The target was a DUF4376 domain-containing protein from Salmonella enterica, possibly a single domain of it, and the binder was an antibody Fv. Their structures and all mutational effects were computed, and none was tested by experiment.

Target sequence: MGKKRATGVDGNPCWVDSLVINDIKKSKIQQIKAHRDDVTADYIVIDGNHFHSDANSRIQQMSLTRMGQAKQVPAGLMWQTKNNGLIELTNDIAAQFESVTMDHDMRLFANAQRHIAEVEALEDIQAVINYDYSSGWQP

Starting design: VH: EVKLEESGGGLVQPGGSMKLSCVASGFNFDDSMINWVRQSPEKGLEWVAEIDLLLGFEVTYYAESVKGRFTISSDKSKRSVYLQMNNLRAEDTGIYFCSLFHKLNEYWGQGTLVTVSS VL: QAVVTQESALTTSPGETVTLTCRSSTGAVTTGNYANWVQEKPDHLFTGLIGGTSNRAPGVPARFSGSLIGDKAALTITGAQTDDEAIYFCALLHSDHWVFGGGTKLTVL

Computed backbone of the complex, before any changes:
């Protein structure tokens, strides 16, 4: 009870203990979560500019979001991007950090959950090993 | 050890002025947000003003009830934040606390009493 | 003006789990409201517990945790102790203003 029929590596029928499959799924799920975390902490996009989204950047962005919403970002403030060098950080850009970050995190969480659900549904050990979680992370 | 010490409270008549001080020790003053919060029996805790020191700037925010009457400022060399209170009203009576917010951690002083009464 | 609402009083017992909530009149509480939780003990002793929704301050016991539950911010005390008897305030950042709730008096019997 609880065991499922599977096809072995050589194509022959075999019975697979559900605990063995679950260990392999657990490993793949950890890879998916690690990849989500890497992409989460990489960058967000506002008006084509890539802004760092690591933990230290997010702390500064709390203050900047509030300043932008209050229209108090100091005039001429320059901010380093990953793709366009230094840009002027305007009130309009700064005000977007929190909402864009929330959408970024929610999208990446949802994509990770999709991959995890697909892995959990697999019944073949080789399919779990070969599962490709590379899709769905881009904005 | 993080420590915040408020001073400058006392008795003042309506229409008067008073300046409160908050001195911080034992932690990094840079990139902090420093707040004044007051407590009264009638209104509980009420946020009053903030100064945000991110990147050496001094961005200020005020509760609507004090805007135009109160001014928050800082002196980084003395690790101090001030609240200049002008045109004081009876409803400004309360215990005034400074609190400091640094990297999501919040620290509170012990407060200074302000009484506005004729 | 935004109003932040908390339970006025809650009673619990040592070892129980209790959850305090913090609601905004303007809508669902999000991480953009940076919910802060502060404990008040006698003689106006304020201790910051949680900042930015879930960040536990250094030295705060692990039984205190912050989260978002539904449309509200929440402070959960897992395994309440008698010295947790206090008044608990939440504060929400609403645009450029902080708004405090009225506080929850927690009694531990």
């Amino acid at each position: 009870m609880g065991k499922k029929r599977a096809t072995g590596v050589d194509g022959n029928p075999c019975w697979v203990d559900s605990l063995v499959i679950n260990d392999i799924k657990k490993s793949k799920i950890q890879q998916i979560k690690a990849h989500r975390d890497d992409v989460t902490a990489d960058y967000i996009v506002i008006d084509g500019n890539h802004f760092h989204s690591d933990a230290n950047s997010r702390i500064q962005q709390m203050s900047l979001t509030r300043m932008g919403q209050a229209k108090q970002v100091p005039a001429g403030l320059m901010w380093q991007t990953k793709n366009n060098g230094l840009i002027e950080l305007t009130n309009d850009i700064a005000a977007q950090f929190e909402s864009v970050t929330m959408d970024h995190d929610m999208r990446l969480f949802a994509n990770a959950q999709r991959h995890i659900a697909e892995v959990e549904a697999l019944e073949d050990i080789q399919a779990v090993i070969n599962y490709d979680y590379s899709s769905g992370w881009q904005p | 050890e993080v420590k915040l010490e408020e001073s400058g409270g006392g008795l003042v008549q309506p229409g008067g002025s008073m300046k409160l001080s908050c001195v911080a020790s034992g932690f990094n003053f840079d990139d902090s947000m420093i707040n004044w919060v007051r407590q009264s029996p009638e209104k509980g805790l009420e946020w009053v003003a903030e100064i945000d020191l991110l990147l050496g700037f001094e961005v200020t925010y005020y509760a609507e009830s004090v805007k135009g009457r109160f001014t928050i400022s800082s002196d980084k060399s003395k690790r101090s934040v001030y609240l200049q209170m002008n045109n004081l009203r009876a409803e400004d009576t309360g215990i005034y606390f400074c609190s400091l917010f640094h990297k999501l951690n919040e620290y509170w002083g012990q407060g200074t009493l302000v009484t506005v009464s004729s | 003006q935004a109003v932040v609402t908390q339970e006025s009083a809650l009673t619990t017992s040592p070892g129980e789990t209790v959850t305090l909530t913090c609601r905004s009149s303007t809508g669902a509480v999000t991480t953009g409201n940076y919910a802060n939780w502060v404990q008040e003990k006698p003689d106006h002793l304020f201790t910051g517990l949680i900042g930015g929704t879930s960040n536990r301050a250094p030295g705060v016991p692990a039984r205190f945790s912050g989260s978002l539950i539904g449309d509200k911010a929440a402070l959960t005390i897992t395994g309440a102790q008698t010295d947790d008897e206090a008044i608990y305030f939440c504060a929400l950042l609403h645009s450029d203003h902080w708004v405090f709730g009225g506080g929850t008096k927690l009694t531990v019997l």

The site centred on a helical stretch from Ile59 to Ala70, joined by Gln72, Pro74 and Leu77 in loops, Trp79 in a strand and helical Glu98. Residues are numbered sequentially along each chain. Binder residues are labelled heavy or light, and unlabelled residues belong to the target.

The binder with heavy E50Q and L55F, both in CDR-H2, was predicted to underperform the starting design by a wide margin. Heavy Glu50 had formed a salt bridge with Arg66, and heavy Leu55 had rested against Trp79. The variant could not be placed reliably. Either the lost charge or the bulkier ring could have been responsible.

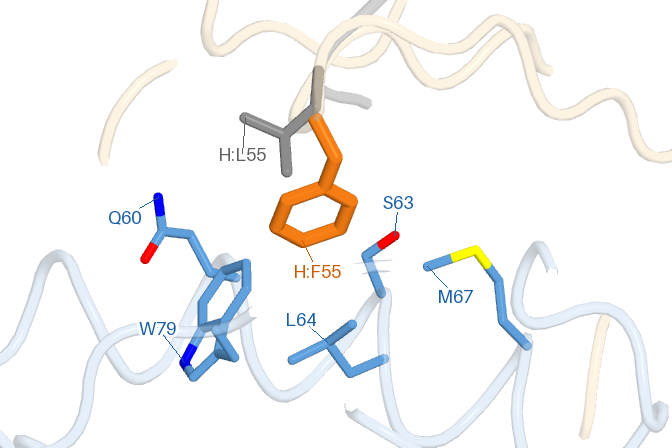
Heavy L55F beside Gln60, Ser63, Leu64, Met67 and Trp79, with the old side chain gray, the new one orange and target residues blue. In every panel, a dashed line is a polar contact in that particular model; the description keeps to bonds found in a majority of the models.

For heavy D52W, the model expected binding to fall sharply. Heavy Asp52, in CDR-H2, had hydrogen-bonded to Ser63 and touched Met67. No dependable complex emerged, perhaps because an indole was too large for the space and could not accept that bond.

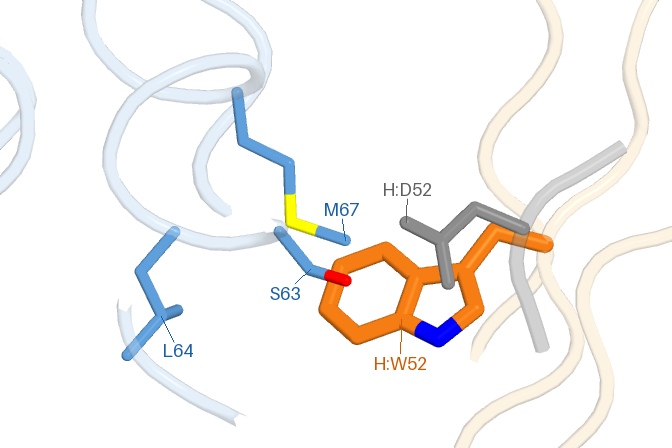
Heavy D52W, overlaid on the earlier design's pose, with Ser63, Leu64 and Met67.

Once light Y34K and D96T were made, the binder was predicted to grip the target more tightly than the starting design. In CDR-L1, light Lys34 kept the tyrosine's contact with Met62 and added a salt bridge to Glu98. In CDR-L3, light Thr96 kept the aspartate's backbone hydrogen bond to Arg66 and contact with Ala70, while also packing against Arg66 and Gln69. The heavy chain shifted too: heavy Leu54 exchanged Leu64 and Met67 for Ile59, heavy Leu55 gained Gln60 and Ser63, and heavy Asp52 left Met67. The new charge pair and the snugger threonine were both plausible contributors, but neither was isolated. Both were carried forward in the running best.

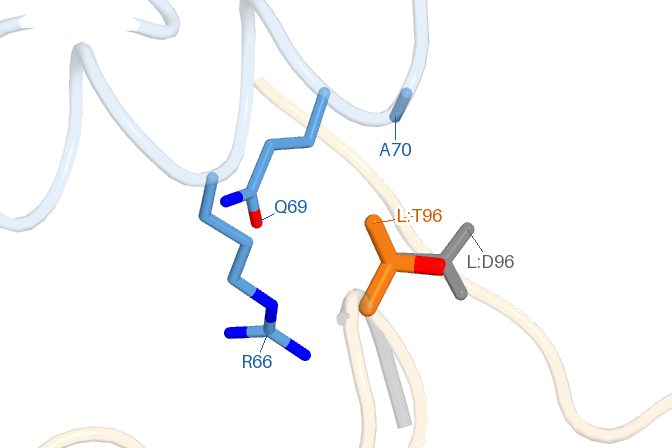
Light D96T with Arg66, Gln69 and Ala70.

The binder with heavy E50T and L55Y was predicted to fall far short of the running best, and its position on the target was unresolved. Threonine could not reproduce the salt bridge to Arg66, while tyrosine may have crowded the patch of Gln60, Ser63, Leu64 and Met67 that heavy Leu55 now occupied.

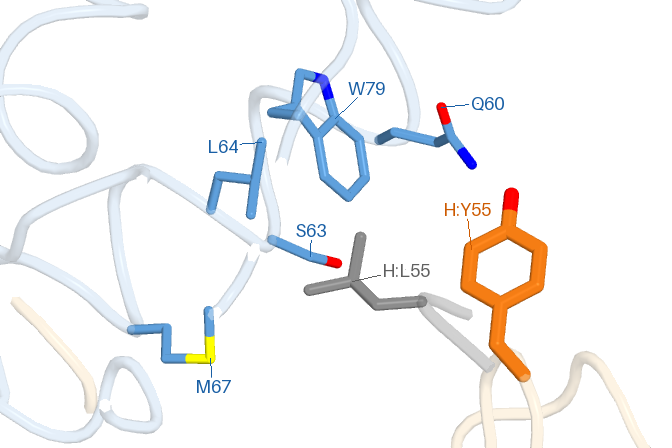
Heavy L55Y, overlaid on the earlier design's pose, with Gln60, Ser63, Leu64, Met67 and Trp79.

For heavy L55T with light L93Y, the model expected a steep drop in binding. The first mutation put a shorter, polar residue on that same patch, and the second put a large ring where light Leu93, in CDR-L3, had lain against Arg66. Without a trustworthy complex, their effects could not be separated.

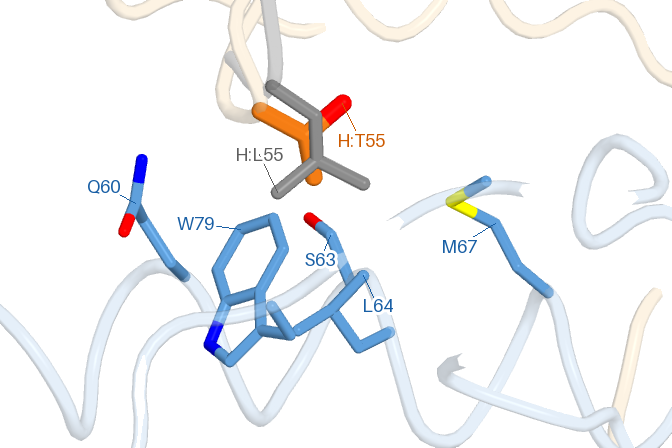
Heavy L55T with Gln60, Ser63, Leu64, Met67 and Trp79.

Once heavy E50R was made, the modelled grip was far looser than that of the running best, and no binding mode could be assigned with confidence. The mutation replaced the acidic partner of Arg66 with another positive charge, probably turning attraction into repulsion.

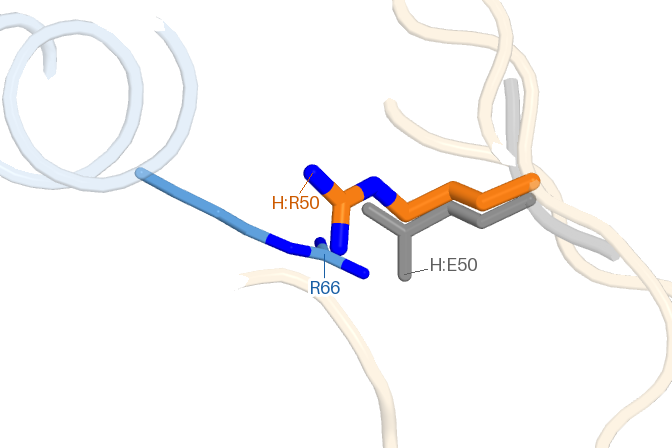
Heavy E50R, overlaid on the earlier design's pose, with Arg66.

The binder with heavy L55W was predicted to underperform the running best substantially. Tryptophan kept Gln60 and Leu64 and reached Trp79, but gave up Ser63 and Met67. Heavy Val59 gained Gln72 and light Ser95 hydrogen-bonded to Gln69. However, heavy Leu54 left Ile59, and hydrogen bonds were lost from heavy Asp52 to Ser63 and from heavy Tyr61 to the Met67 backbone. The large ring appeared to unseat its neighbours.

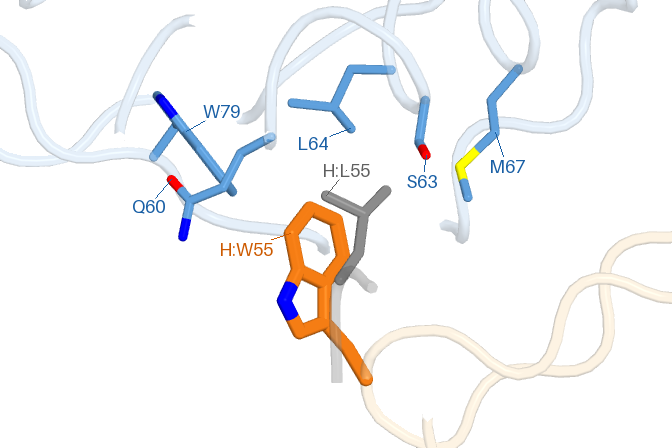
Heavy L55W with Gln60, Ser63, Leu64, Met67 and Trp79.

For heavy L55V, the model expected binding to fall. Valine retained Gln60, Leu64 and Met67 but exchanged Ser63 for Trp79. Although heavy Leu54 gained a backbone hydrogen bond to Gln60, heavy Tyr61 lost its bond to Met67 and light Thr96 left Gln69. With both a larger and a smaller hydrophobic residue faring worse, leucine's particular shape seemed to matter.

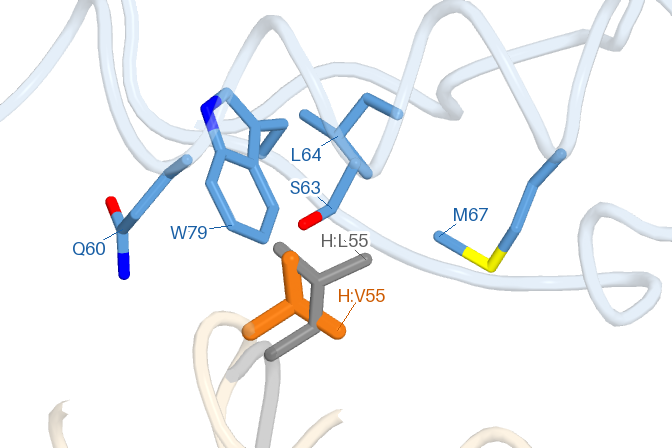
Heavy L55V with Gln60, Ser63, Leu64, Met67 and Trp79.

Once heavy L54Y and light G32A were made, the binder was predicted to hold the target more loosely than the running best. Heavy Tyr54, in CDR-H2, added Gln60 to the leucine's contact with Ile59, while light Ala32, in CDR-L1, only grazed Glu98, as the glycine had. Heavy Val59 gained Gln72 and light Ser95 bonded to Gln69, but heavy Leu55 lost Ser63 and Met67. The ring may have displaced the adjacent leucine, though an effect of the alanine could not be excluded.

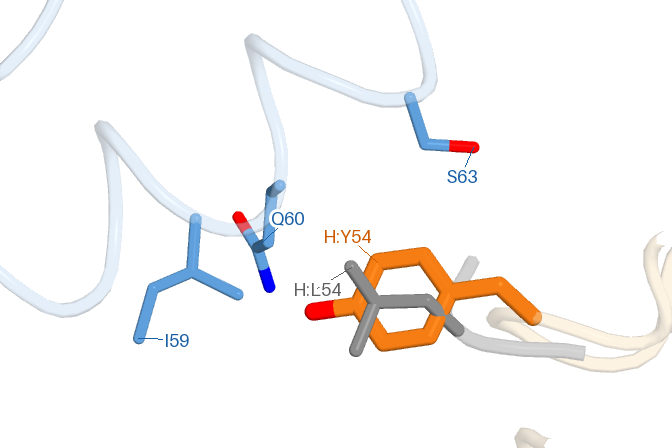
Heavy L54Y with Ile59, Gln60 and Ser63.

The binder with heavy M33D and F57K was predicted to bind far more weakly than the running best, and could not be positioned with any certainty. Heavy Met33, in CDR-H1, had only brushed Ser63, whereas heavy Phe57, in CDR-H2, had covered Met67, Pro74 and Leu77. Lysine was probably a poor match for that nonpolar surface, although the new aspartate may also have been costly.

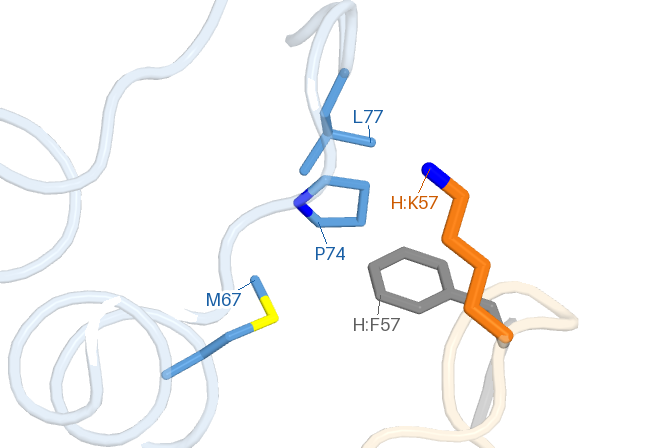
Heavy F57K, overlaid on the earlier design's pose, with Met67, Pro74 and Leu77.

For heavy L54I, the model expected binding to rise. Isoleucine kept Ile59 and added Gln60, as tyrosine had, but left the surrounding contacts intact. Its compact, β-branched shape presumably fitted the helix without disturbing heavy Leu55. The mutation joined the two light-chain changes in the running best.

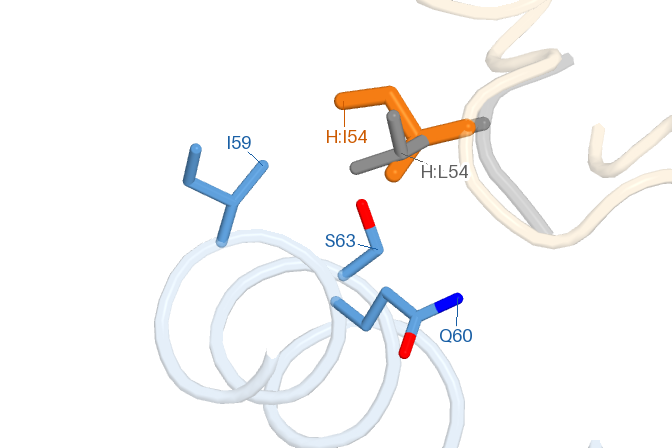
Heavy L54I with Ile59, Gln60 and Ser63.

Once heavy F57L was made, the predicted grip became much looser than that of the running best. Leucine still met Met67 and Pro74 but no longer reached Leu77. Heavy Val59 gained Gln72, yet heavy Ile54 lost Ile59 and heavy Leu55 lost Ser63 and Met67. Hydrophobicity alone seemed insufficient, and the broad phenyl ring may have helped to seat the whole loop.

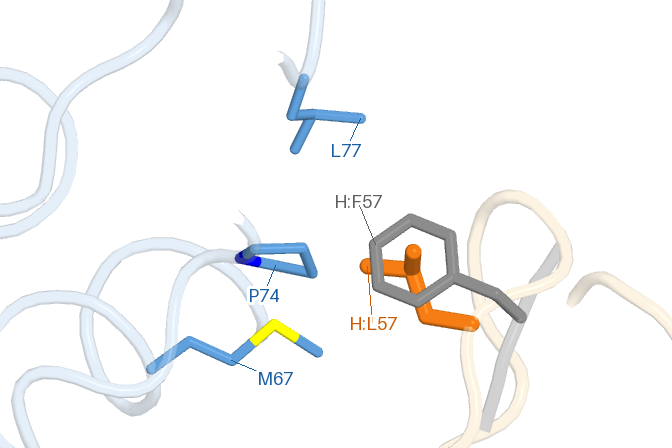
Heavy F57L with Met67, Pro74 and Leu77.

The binder with heavy E50L was predicted to trail the running best by far, and yielded no reliable complex. Leucine resembled glutamate in size but offered Arg66 no countercharge. Together with the arginine variant, this suggested that the salt bridge anchored the interface.

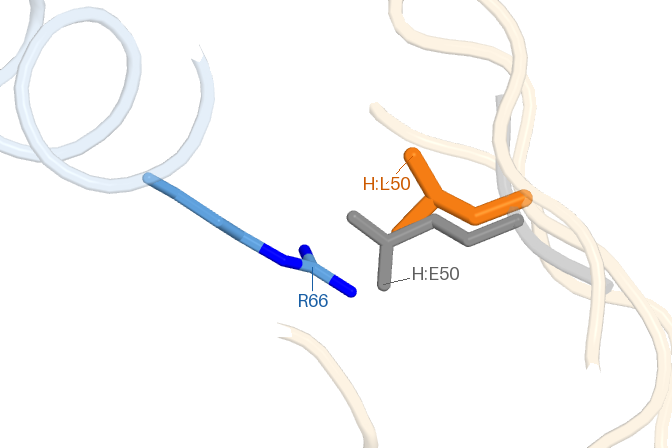
Heavy E50L, overlaid on the earlier design's pose, with Arg66.

For heavy D52I with F57H, the model expected a large loss of binding, and the docking remained uncertain. Isoleucine could not make the aspartate's hydrogen bond to Ser63, and histidine offered a smaller, more polar ring to Met67, Pro74 and Leu77. Either change might have been enough.

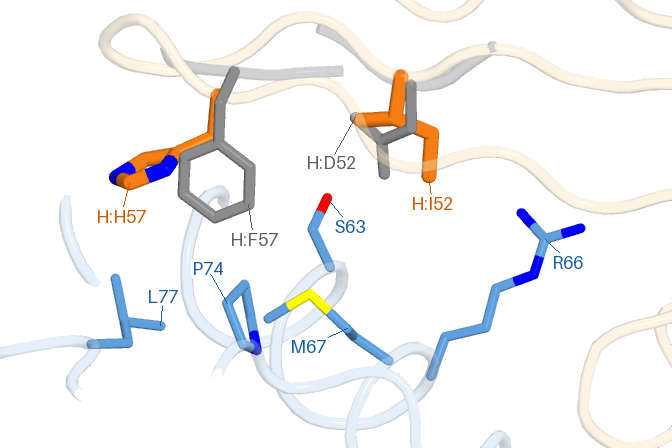
Heavy F57H and D52I, overlaid on the earlier design's pose, with Ser63, Arg66, Met67, Pro74 and Leu77.

Once heavy L55V was made again, now beside heavy Ile54, the binder was predicted to grip far more loosely than the running best. Valine again traded Ser63 for Trp79, heavy Tyr61 lost its bond to Met67, and light Thr96 left Gln69. The compensating backbone bond to Gln60 did not appear this time, which may partly explain the larger penalty.

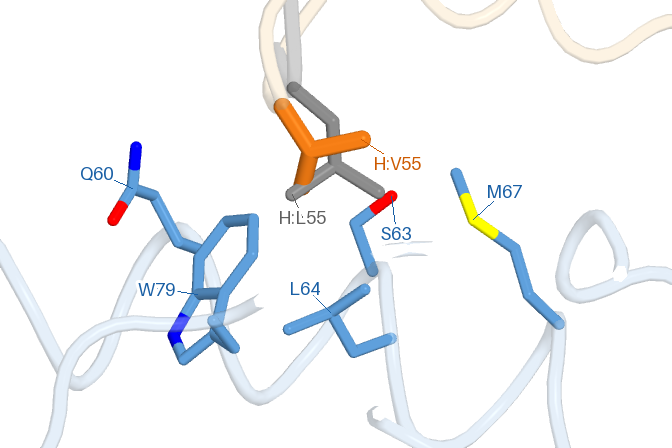
Heavy L55V with Gln60, Ser63, Leu64, Met67 and Trp79.

The best design overall combined heavy L54I with light Y34K and D96T. It was predicted to bind far better than the starting design, although its modelled interface was only moderately confident.

Final design: VH: EVKLEESGGGLVQPGGSMKLSCVASGFNFDDSMINWVRQSPEKGLEWVAEIDLILGFEVTYYAESVKGRFTISSDKSKRSVYLQMNNLRAEDTGIYFCSLFHKLNEYWGQGTLVTVSS VL: QAVVTQESALTTSPGETVTLTCRSSTGAVTTGNKANWVQEKPDHLFTGLIGGTSNRAPGVPARFSGSLIGDKAALTITGAQTDDEAIYFCALLHSTHWVFGGGTKLTVL

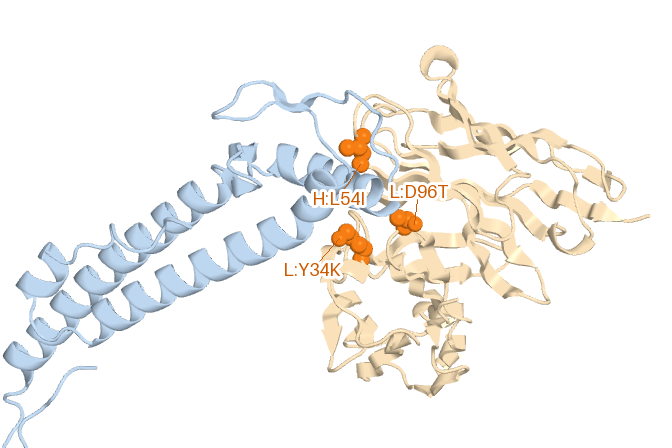
The final complex, with the target pale blue, the binder pale orange and side chains that differ from the start as orange spheres.

Against this target, the predictions favored a binder that gathered around Arg66, with an acid at heavy position 50, light Leu93 and Thr96 alongside, and heavy Tyr61 touching the arginine while bonding to the Met67 backbone. They favored a small hydrogen-bonding residue at heavy 52 for Ser63, isoleucine at heavy 54 for Ile59 and Gln60, leucine at heavy 55 along the helix, and phenylalanine at heavy 57 across Met67, Pro74 and Leu77. Lysine at light 34, facing Glu98, was favored together with threonine at light 96. The changes to avoid were neutralising or reversing the charge opposite Arg66, adding bulky rings at heavy 52 or 55, shortening heavy 55, and giving up the phenyl ring at heavy 57.